The target is a *Hoyosella* transcriptional regulator with an XRE-family HTH domain.

Target sequence: MGTDFADRLRYLIDNVHPPGRGPYSQAEIVRMVRAHGGTIGEANLSQLLSRKRQHPGFETVKHLCDVFEVPLDFFGPEEEFERIKTHLSRLAADEHSSAEDPINARTNDDTDEIAAAAKELSDEDRSIILDLVRRLRTRRRK

Starting nanobody, numbered sequentially along the chain: QVQLQESGGGLVQPGGSLRLSCAASGTNVFRYGAGWYRQAPGKERELVASILSRGNTNYAESVEGRFTISRDNVKNTLYLQMNSLKPEDTAMYYCRDYISDSWGQGTQVTVSS

In silico complex, binder last:
Amino acid sequence: MGTDFADRLRYLIDNVHPPGRGPYSQAEIVRMVRAHGGTIGEANLSQLLSRKRQHPGFETVKHLCDVFEVPLDFFGPEEEFERIKTHLSRLAADEHSSAEDPINARTNDDTDEIAAAAKELSDEDRSIILDLVRRLRTRRRK
Amino acid sequence: QVQLQESGGGLVQPGGSLRLSCAASGTNVFRYGAGWYRQAPGKERELVASILSRGNTNYAESVEGRFTISRDNVKNTLYLQMNSLKPEDTAMYYCRDYISDSWGQGTQVTVSS
């Protein structure tokens, strides 16, 4: 019935971290959540990853999304998870490519697909996508 | 070790503005997460504004719409623009880098009528 919470969280930890260092430790994730104004216990994070705790609270999901800078839909429907996951993989490649490759790595079929899909979203949902785009562009343009 | 130093505090009238700066030694400081905190006399240090690697921000409810966090990754400097200041904003303000978990020494902001 789709990818569960623990698998999605492992994906974030393994794949969303600063260039030039490895994944954040669980202690670092807890520190970043708390520093950014949230709360999470290290035992709670460990239990979610091991599936000892199967139902994360909304605030926990929100704080993890904040720290990893992904929309809440990353933990929502499977198709949104897969779409965002694919975009995160391309962002990681673009970050590497912008150190080695020409500038226009972001001008491809995915950009056109995102624009077309956004036209069919409600205003509220489009706002969510725009917020993600702004956050990801800051990393590239700075 | 990363060393942080705040500046830009001072005495200002209600409704006024200040811009705080936090300069860092080293490279890539503030790039992956940083924030401003404040501590008023007799109170605990509290989050004011926070910014993460890709620009996701969080603001204390009491300052949202009035304060803006930003950074300059070339200068390794974190900023807090404070507008529409109120006496309740009077506090010692501290910057923090989340990766090194380093704090500055603080700069005093006093809003007095």
């Amino acid at each position: 019935m789709g990818t569960d919470f623990a698998d999605r969280l492992r994906y974030l930890i393994d794949n969303v971290h600063p260039p030039g260092r490895g994944p954040y430790s669980q202690a670092e994730i807890v520190r970043m959540v708390r520093a950014h104004g949230g709360t999470i216990g290290e035992a709670n994070l460990s239990q979610l990853l091991s599936r000892k705790r199967q139902h994360p609270g909304f605030e926990t999901v929100k704080h993890l999304c904040d720290v990893f800078e992904v929309p809440l839909d990353f933990f929502g429907p499977e198709e949104e998870f897969e779409r965002i996951k694919t975009h995160l993989s391309r962002l990681a490649a673009d970050e590497h490519s912008s150190a080695e490759d020409p500038i226009n790595a972001r001008t491809n079929d995915d950009t056109d697909e995102i624009a077309a899909a956004a036209k069919e979203l409600s205003d509220e949902d489009r706002s969510i996508i725009l917020d993600l785009v702004r956050r990801l562009r800051t990393r590239r343009r700075k | 070790q990363v060393q942080l130093q705040e500046s830009g505090g001072g005495l200002v009238q209600p409704g006024g503005s200040l811009r705080l700066s936090c300069a860092a030694s080293g490279t890539n400081v503030f790039r992956y997460g940083a924030g401003w905190y404040r501590q008023a006399p007799g109170k605990e240090r509290e989050l004011v504004a926070s910014i993460l690697s890709r620009g996701n921000t969080n603001y204390a409810e009491s300052v949202e719409g009035r304060f803006t966090i930003s950074r300059d990754n070339v200068k390794n400097t974190l900023y807090l623009q404070m507008n529409s200041l109120k006496p309740e904003d009077t506090a010692m303000y501290y910057c923090r880098d989340y990766i090194s978990d380093s704090w500055g020494q603080g700069t005093q902001v006093t809003v007095s009528s």

All structures and binding outcomes described here are computational predictions, not measurements.

## Round 1: Ser50

Changing the binder's serine 50 to lysine is predicted to weaken binding greatly. In CDR2, Ser50 rests against target His36 and hydrogen-bonds to it, whereas the variant has no reliable binding pose. A long, charged side chain probably cannot fit where the small hydroxyl sits.

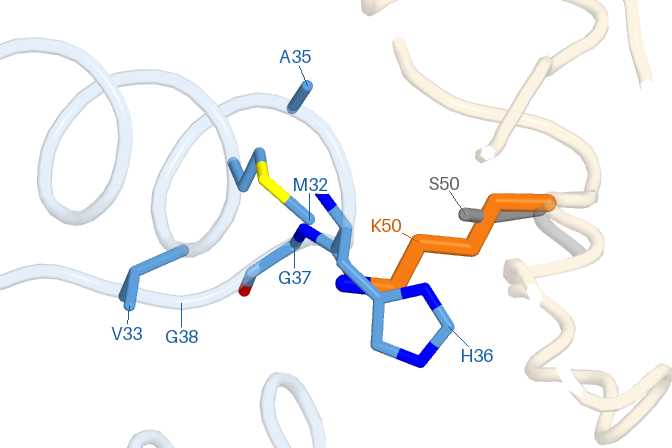
Serine 50 (old side chain, gray) to lysine (new, orange), with target residues including His36 in blue. Throughout, dashed lines are the polar contacts of just the one model drawn; the text follows the consensus of the predictions, so the two can differ.

## Round 2: Asp101

With aspartate 101 changed to glutamate in CDR3, predicted binding is reduced. Asp101 lies against target Arg31, but the variant cannot be placed with confidence. Since the charge is preserved, the extra methylene may be the difficulty.

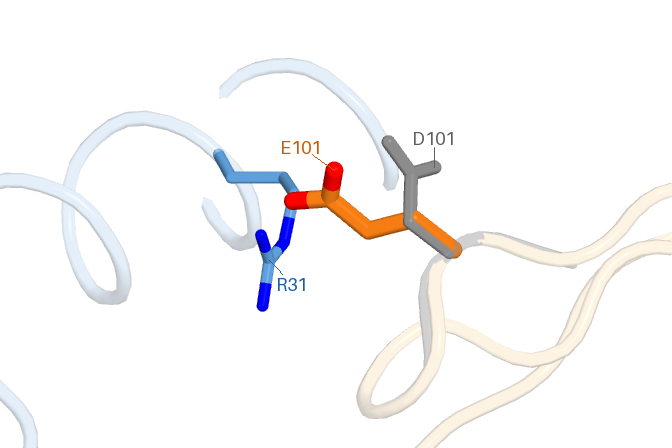
Aspartate 101 to glutamate, with target Arg31.

## Round 3: Gly55

Glycine 55 to methionine scores far below the parent sequence. The backbone of this CDR2 glycine hydrogen-bonds to target Glu69; with methionine, the pose is uncertain. The loop may need glycine's flexibility or lack room for a side chain.

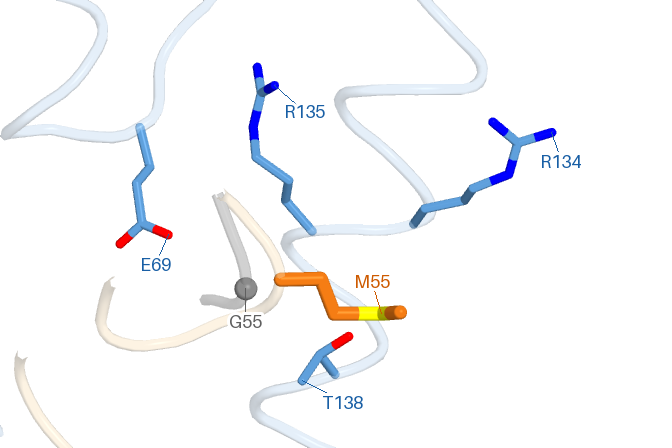
Glycine 55 to methionine, with target Glu69, Arg134, Arg135 and Thr138.

## Round 4: Arg54

Arginine 54 to aspartate is predicted to impair binding severely. Arg54 in CDR2 contacts target Glu69 and Leu91 and bonds to Glu69 through its backbone. No dependable complex emerges with aspartate, plausibly because its negative charge repels Glu69.

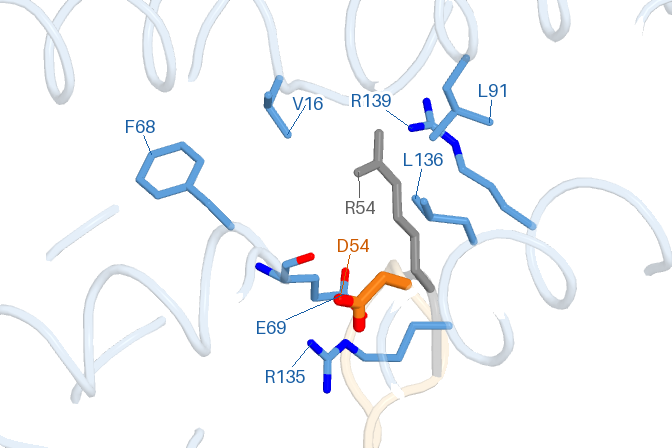
Arginine 54 to aspartate, with target residues including Glu69 and Leu91.

## Round 5: Leu52

Leucine 52 to tyrosine underperforms badly in silico. The CDR2 leucine nestles against target His36, Val67 and Glu69, while the variant finds no convincing placement. A larger, rigid ring may crowd this site.

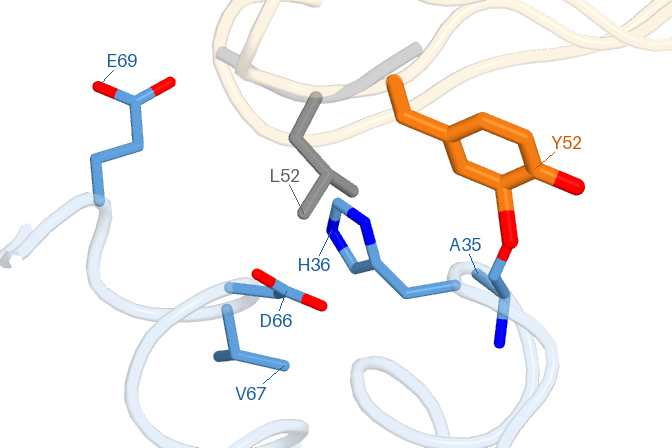
Leucine 52 to tyrosine, with target residues including His36, Val67 and Glu69.

## Round 6: Ser50

On changing serine 50 to tryptophan, predicted binding is sharply reduced. The hydroxyl that bonds to target His36 is gone, and the pose becomes unreliable. Tryptophan and lysine differ chemically but are both large, which suggests limited space.

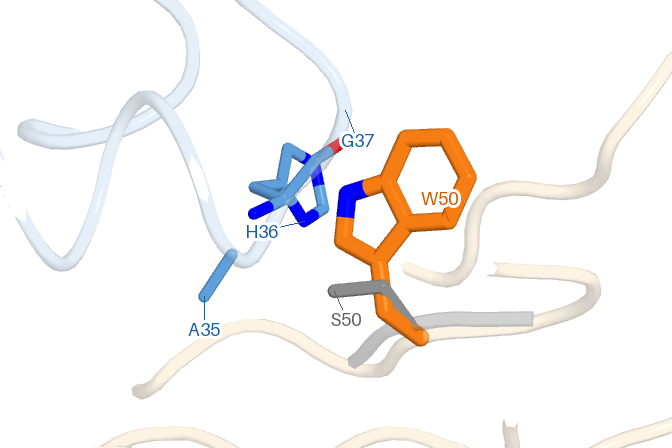
Serine 50 to tryptophan, with target Ala35, His36 and Gly37.

## Round 7: Ser53

Serine 53 to phenylalanine, in CDR2, scores far above the parent sequence and is carried forward. Ser53 makes a backbone hydrogen bond to target Glu69. With phenylalanine the binder shifts, and the new residue only grazes target Glu69 and Glu95. These sparse contacts do not explain so large a gain.

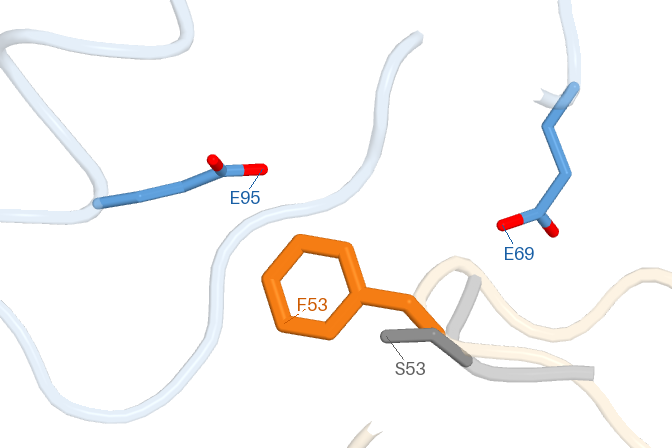
Serine 53 to phenylalanine, with target Glu69 and Glu95.

## Round 8: Tyr98

Tyrosine 98 to isoleucine leaves predicted binding essentially unchanged and is not adopted. In CDR3, Tyr98 hydrogen-bonds to the backbone of target Ala35 and, through its own backbone, to target Arg31. Isoleucine instead packs against both and against target Met32, which binder Ile99 now also touches. The added packing may offset the lost bonds and a new, potentially repulsive approach of binder Arg96 to target Arg31.

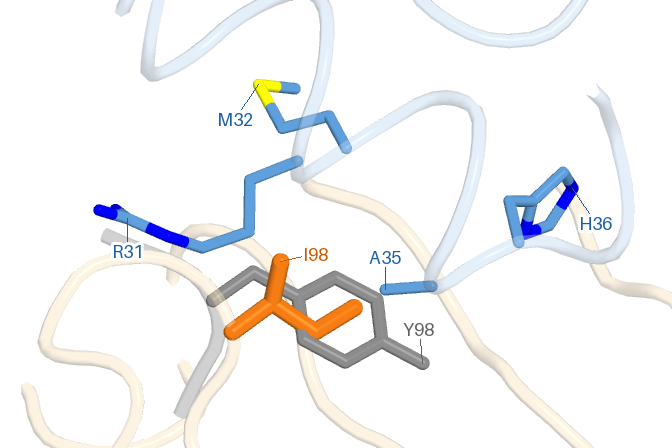
Tyrosine 98 to isoleucine, with target Arg31, Met32, Ala35 and His36.

## Round 9: Tyr98

Tyrosine 98 to glutamate is predicted to weaken binding greatly. Where tyrosine bonds to target Arg31 and Ala35, glutamate yields no trustworthy pose. Given the tolerance for isoleucine, this position seems to need nonpolar surface, despite the nearby arginine.

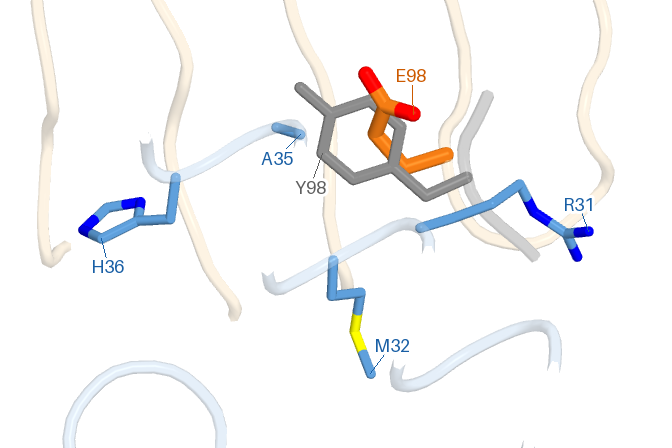
Tyrosine 98 to glutamate, with target Arg31, Met32, Ala35 and His36.

## Round 10: Thr57

Threonine 57 to aspartate scores about level with the parent sequence, so threonine stays. Although the binder moves, either residue only brushes target His36, suggesting that this CDR2 side chain contributes little.

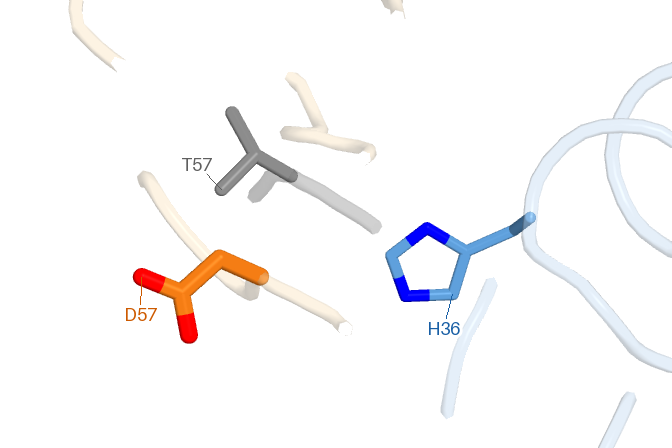
Threonine 57 to aspartate, with target His36.

## Round 11: Ser50

Serine 50 to glutamine underperforms by a wide margin in silico. Serine's close contact with target His36 gives way to an uncertain pose. Glutamine can also form hydrogen bonds, so polarity alone appears insufficient, and excess size remains the likely common cause at this position.

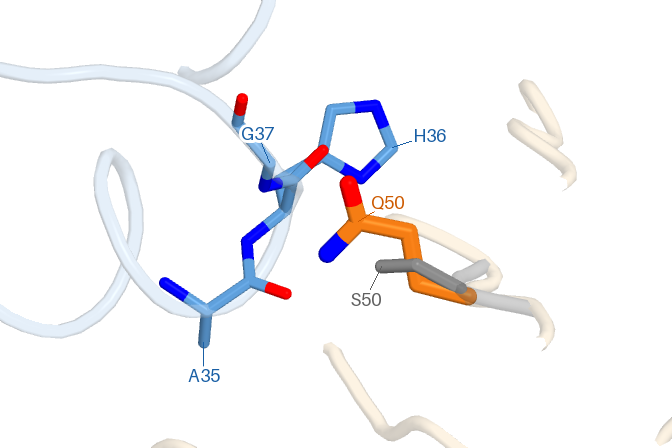
Serine 50 to glutamine, with target Ala35, His36 and Gly37.

## Round 12: Tyr32

Tyrosine 32 to aspartate, in CDR1, is predicted to improve binding and joins Phe53 in the parent sequence. Tyrosine leans on target Pro18; aspartate keeps that contact and also touches and hydrogen-bonds to target Tyr24, whose hydroxyl is a natural partner for a carboxylate.

The pose also adjusts, bringing binder Phe53 against target His17 and binder Arg31 against target Pro18. Together these gains probably outweigh any repulsion as that arginine nears target Arg21.

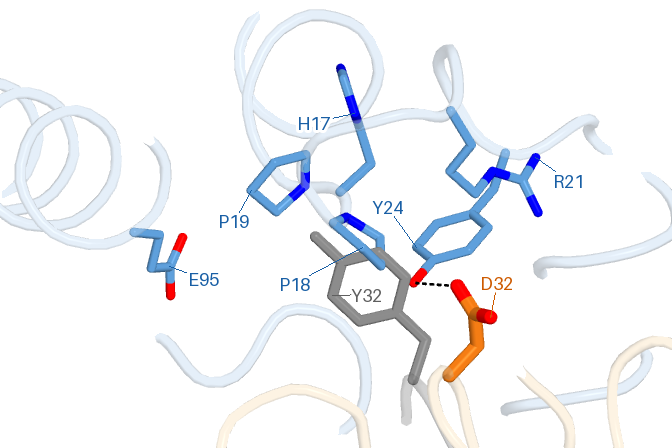
Tyrosine 32 to aspartate, with target residues including His17, Pro18 and Tyr24.

## Round 13: Tyr98

Tried in the new parent sequence, tyrosine 98 to isoleucine is predicted to impair binding. Isoleucine again gives up the hydrogen bonds and packs against target Arg31, Met32 and Ala35, and binder Ile99 again reaches Met32. Now, however, tyrosine already contacts Met32, so there may be less to gain, and binder Asp32 loses touch with target Pro18. A change that is neutral in one background can be costly in another.

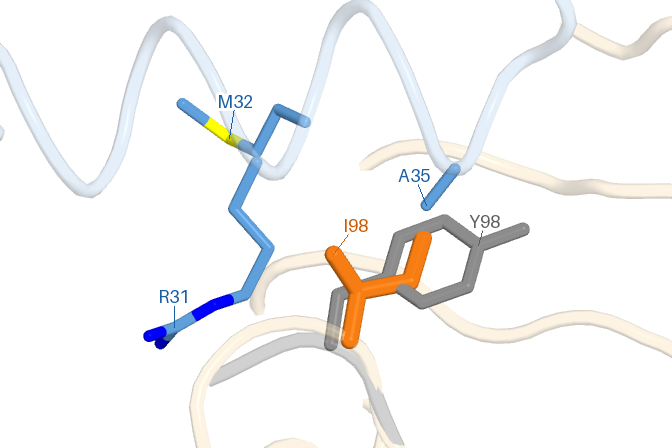
Tyrosine 98 to isoleucine, with target Arg31, Met32 and Ala35.

## Round 14: Phe53

With phenylalanine 53 changed to glycine, predicted binding is greatly reduced. Phe53 by now packs against target His17, Pro18 and Glu95 and makes a backbone bond to Glu69, whereas glycine scarcely reaches Glu69. Binder Asp32 also loses its bond to target Tyr24, and binder Arg31 leaves target Pro18 and Arg21. The ring may therefore help hold CDR1 in position.

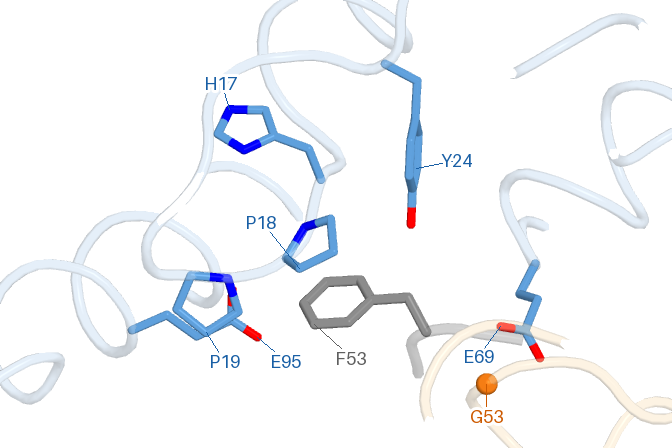
Phenylalanine 53 to glycine, with target residues including His17, Pro18, Glu69 and Glu95.

## Round 15: Binder Arg31

Arginine 31 to methionine, in CDR1, scores below the parent sequence. Methionine keeps the contact with target Pro18 and removes a positive charge near target Arg21, which might be expected to help. Binder Tyr98 does lose contact with target Met32, but the local contacts offer no clear explanation.

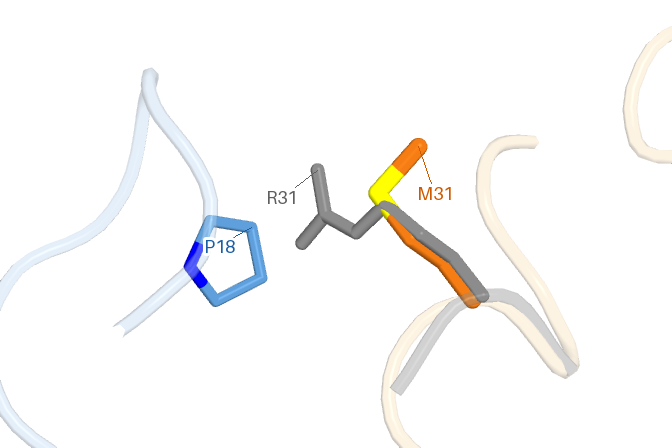
Binder arginine 31 to methionine, with target Pro18.

## Round 16: Asn58

Asparagine 58 to histidine, in CDR2, is predicted to weaken binding. Both residues lie against target His36, but only asparagine bonds to its backbone. Elsewhere, binder Asn56 trades a bond to target Asp66 for one to Glu69, binder Tyr98 loses its bond to target Arg31, and binder Asp32 leaves target Pro18. New packing by binder Arg96 and Ile99 apparently fails to compensate.

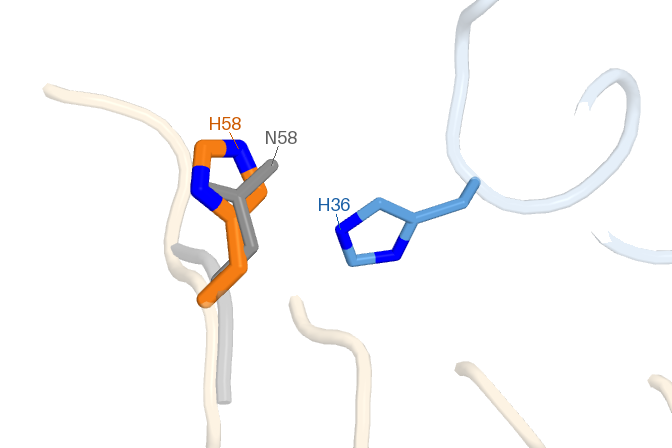
Asparagine 58 to histidine, with target His36.

## Round 17: Binder Arg31

Arginine 31 to serine underperforms in silico. Arginine reaches target Pro18, while serine makes no lasting contact. Binder Asp32 also loses Pro18, and binder Phe53 exchanges target Glu95 for Val16. Together with the methionine result, this suggests that arginine supports the pose in a way that length alone does not supply.

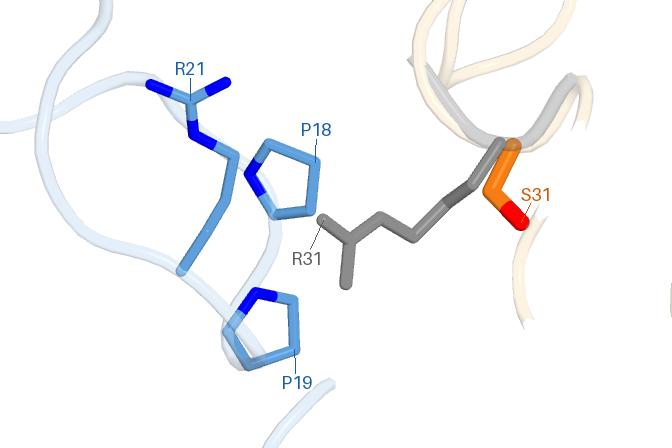
Binder arginine 31 to serine, with target Pro18, Pro19 and Arg21.

## The resulting design

The best design overall combines serine 53 to phenylalanine with tyrosine 32 to aspartate. Its predicted binding is greatly improved over the start, and its interface is modelled with confidence.

Final sequence: QVQLQESGGGLVQPGGSLRLSCAASGTNVFRDGAGWYRQAPGKERELVASILFRGNTNYAESVEGRFTISRDNVKNTLYLQMNSLKPEDTAMYYCRDYISDSWGQGTQVTVSS

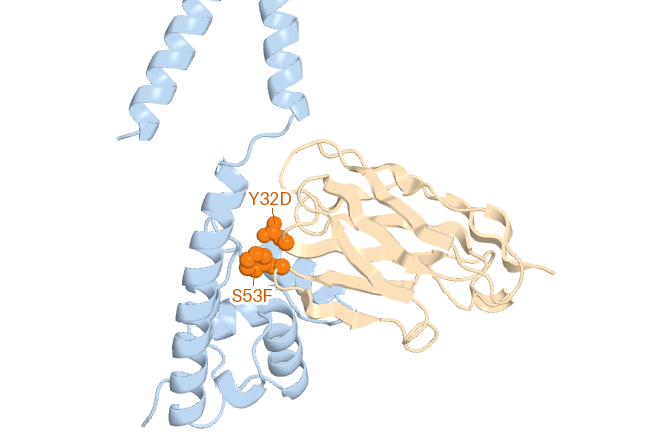
The final complex, with the target pale blue, the binder pale orange and the changed side chains, Asp32 and Phe53, as orange spheres.

The predictions favor a CDR2 that fits closely around target His36 and Glu69. It calls for a small serine at 50, leucine at 52, glycine at 55 and hydrogen-bonding asparagines at 56 and 58, with the backbone of residues 53 to 56 bonding to Glu69. Arginine at 54 suits this acidic patch and forms a salt bridge with target Glu95.

Around target His17, Pro18 and Tyr24, the favored binder residues are an aromatic ring at 53, aspartate at 32 and arginine at 31. Along the target helix bearing Arg31 and Ala35, the predictions prefer tyrosine at 98, which both packs and hydrogen-bonds, and the short acid at 101, with further contacts from binder Tyr37 and Ile99. They argue against added bulk at 50, 52 or 55, negative charge at 54 or 98, and removal of the ring at 53.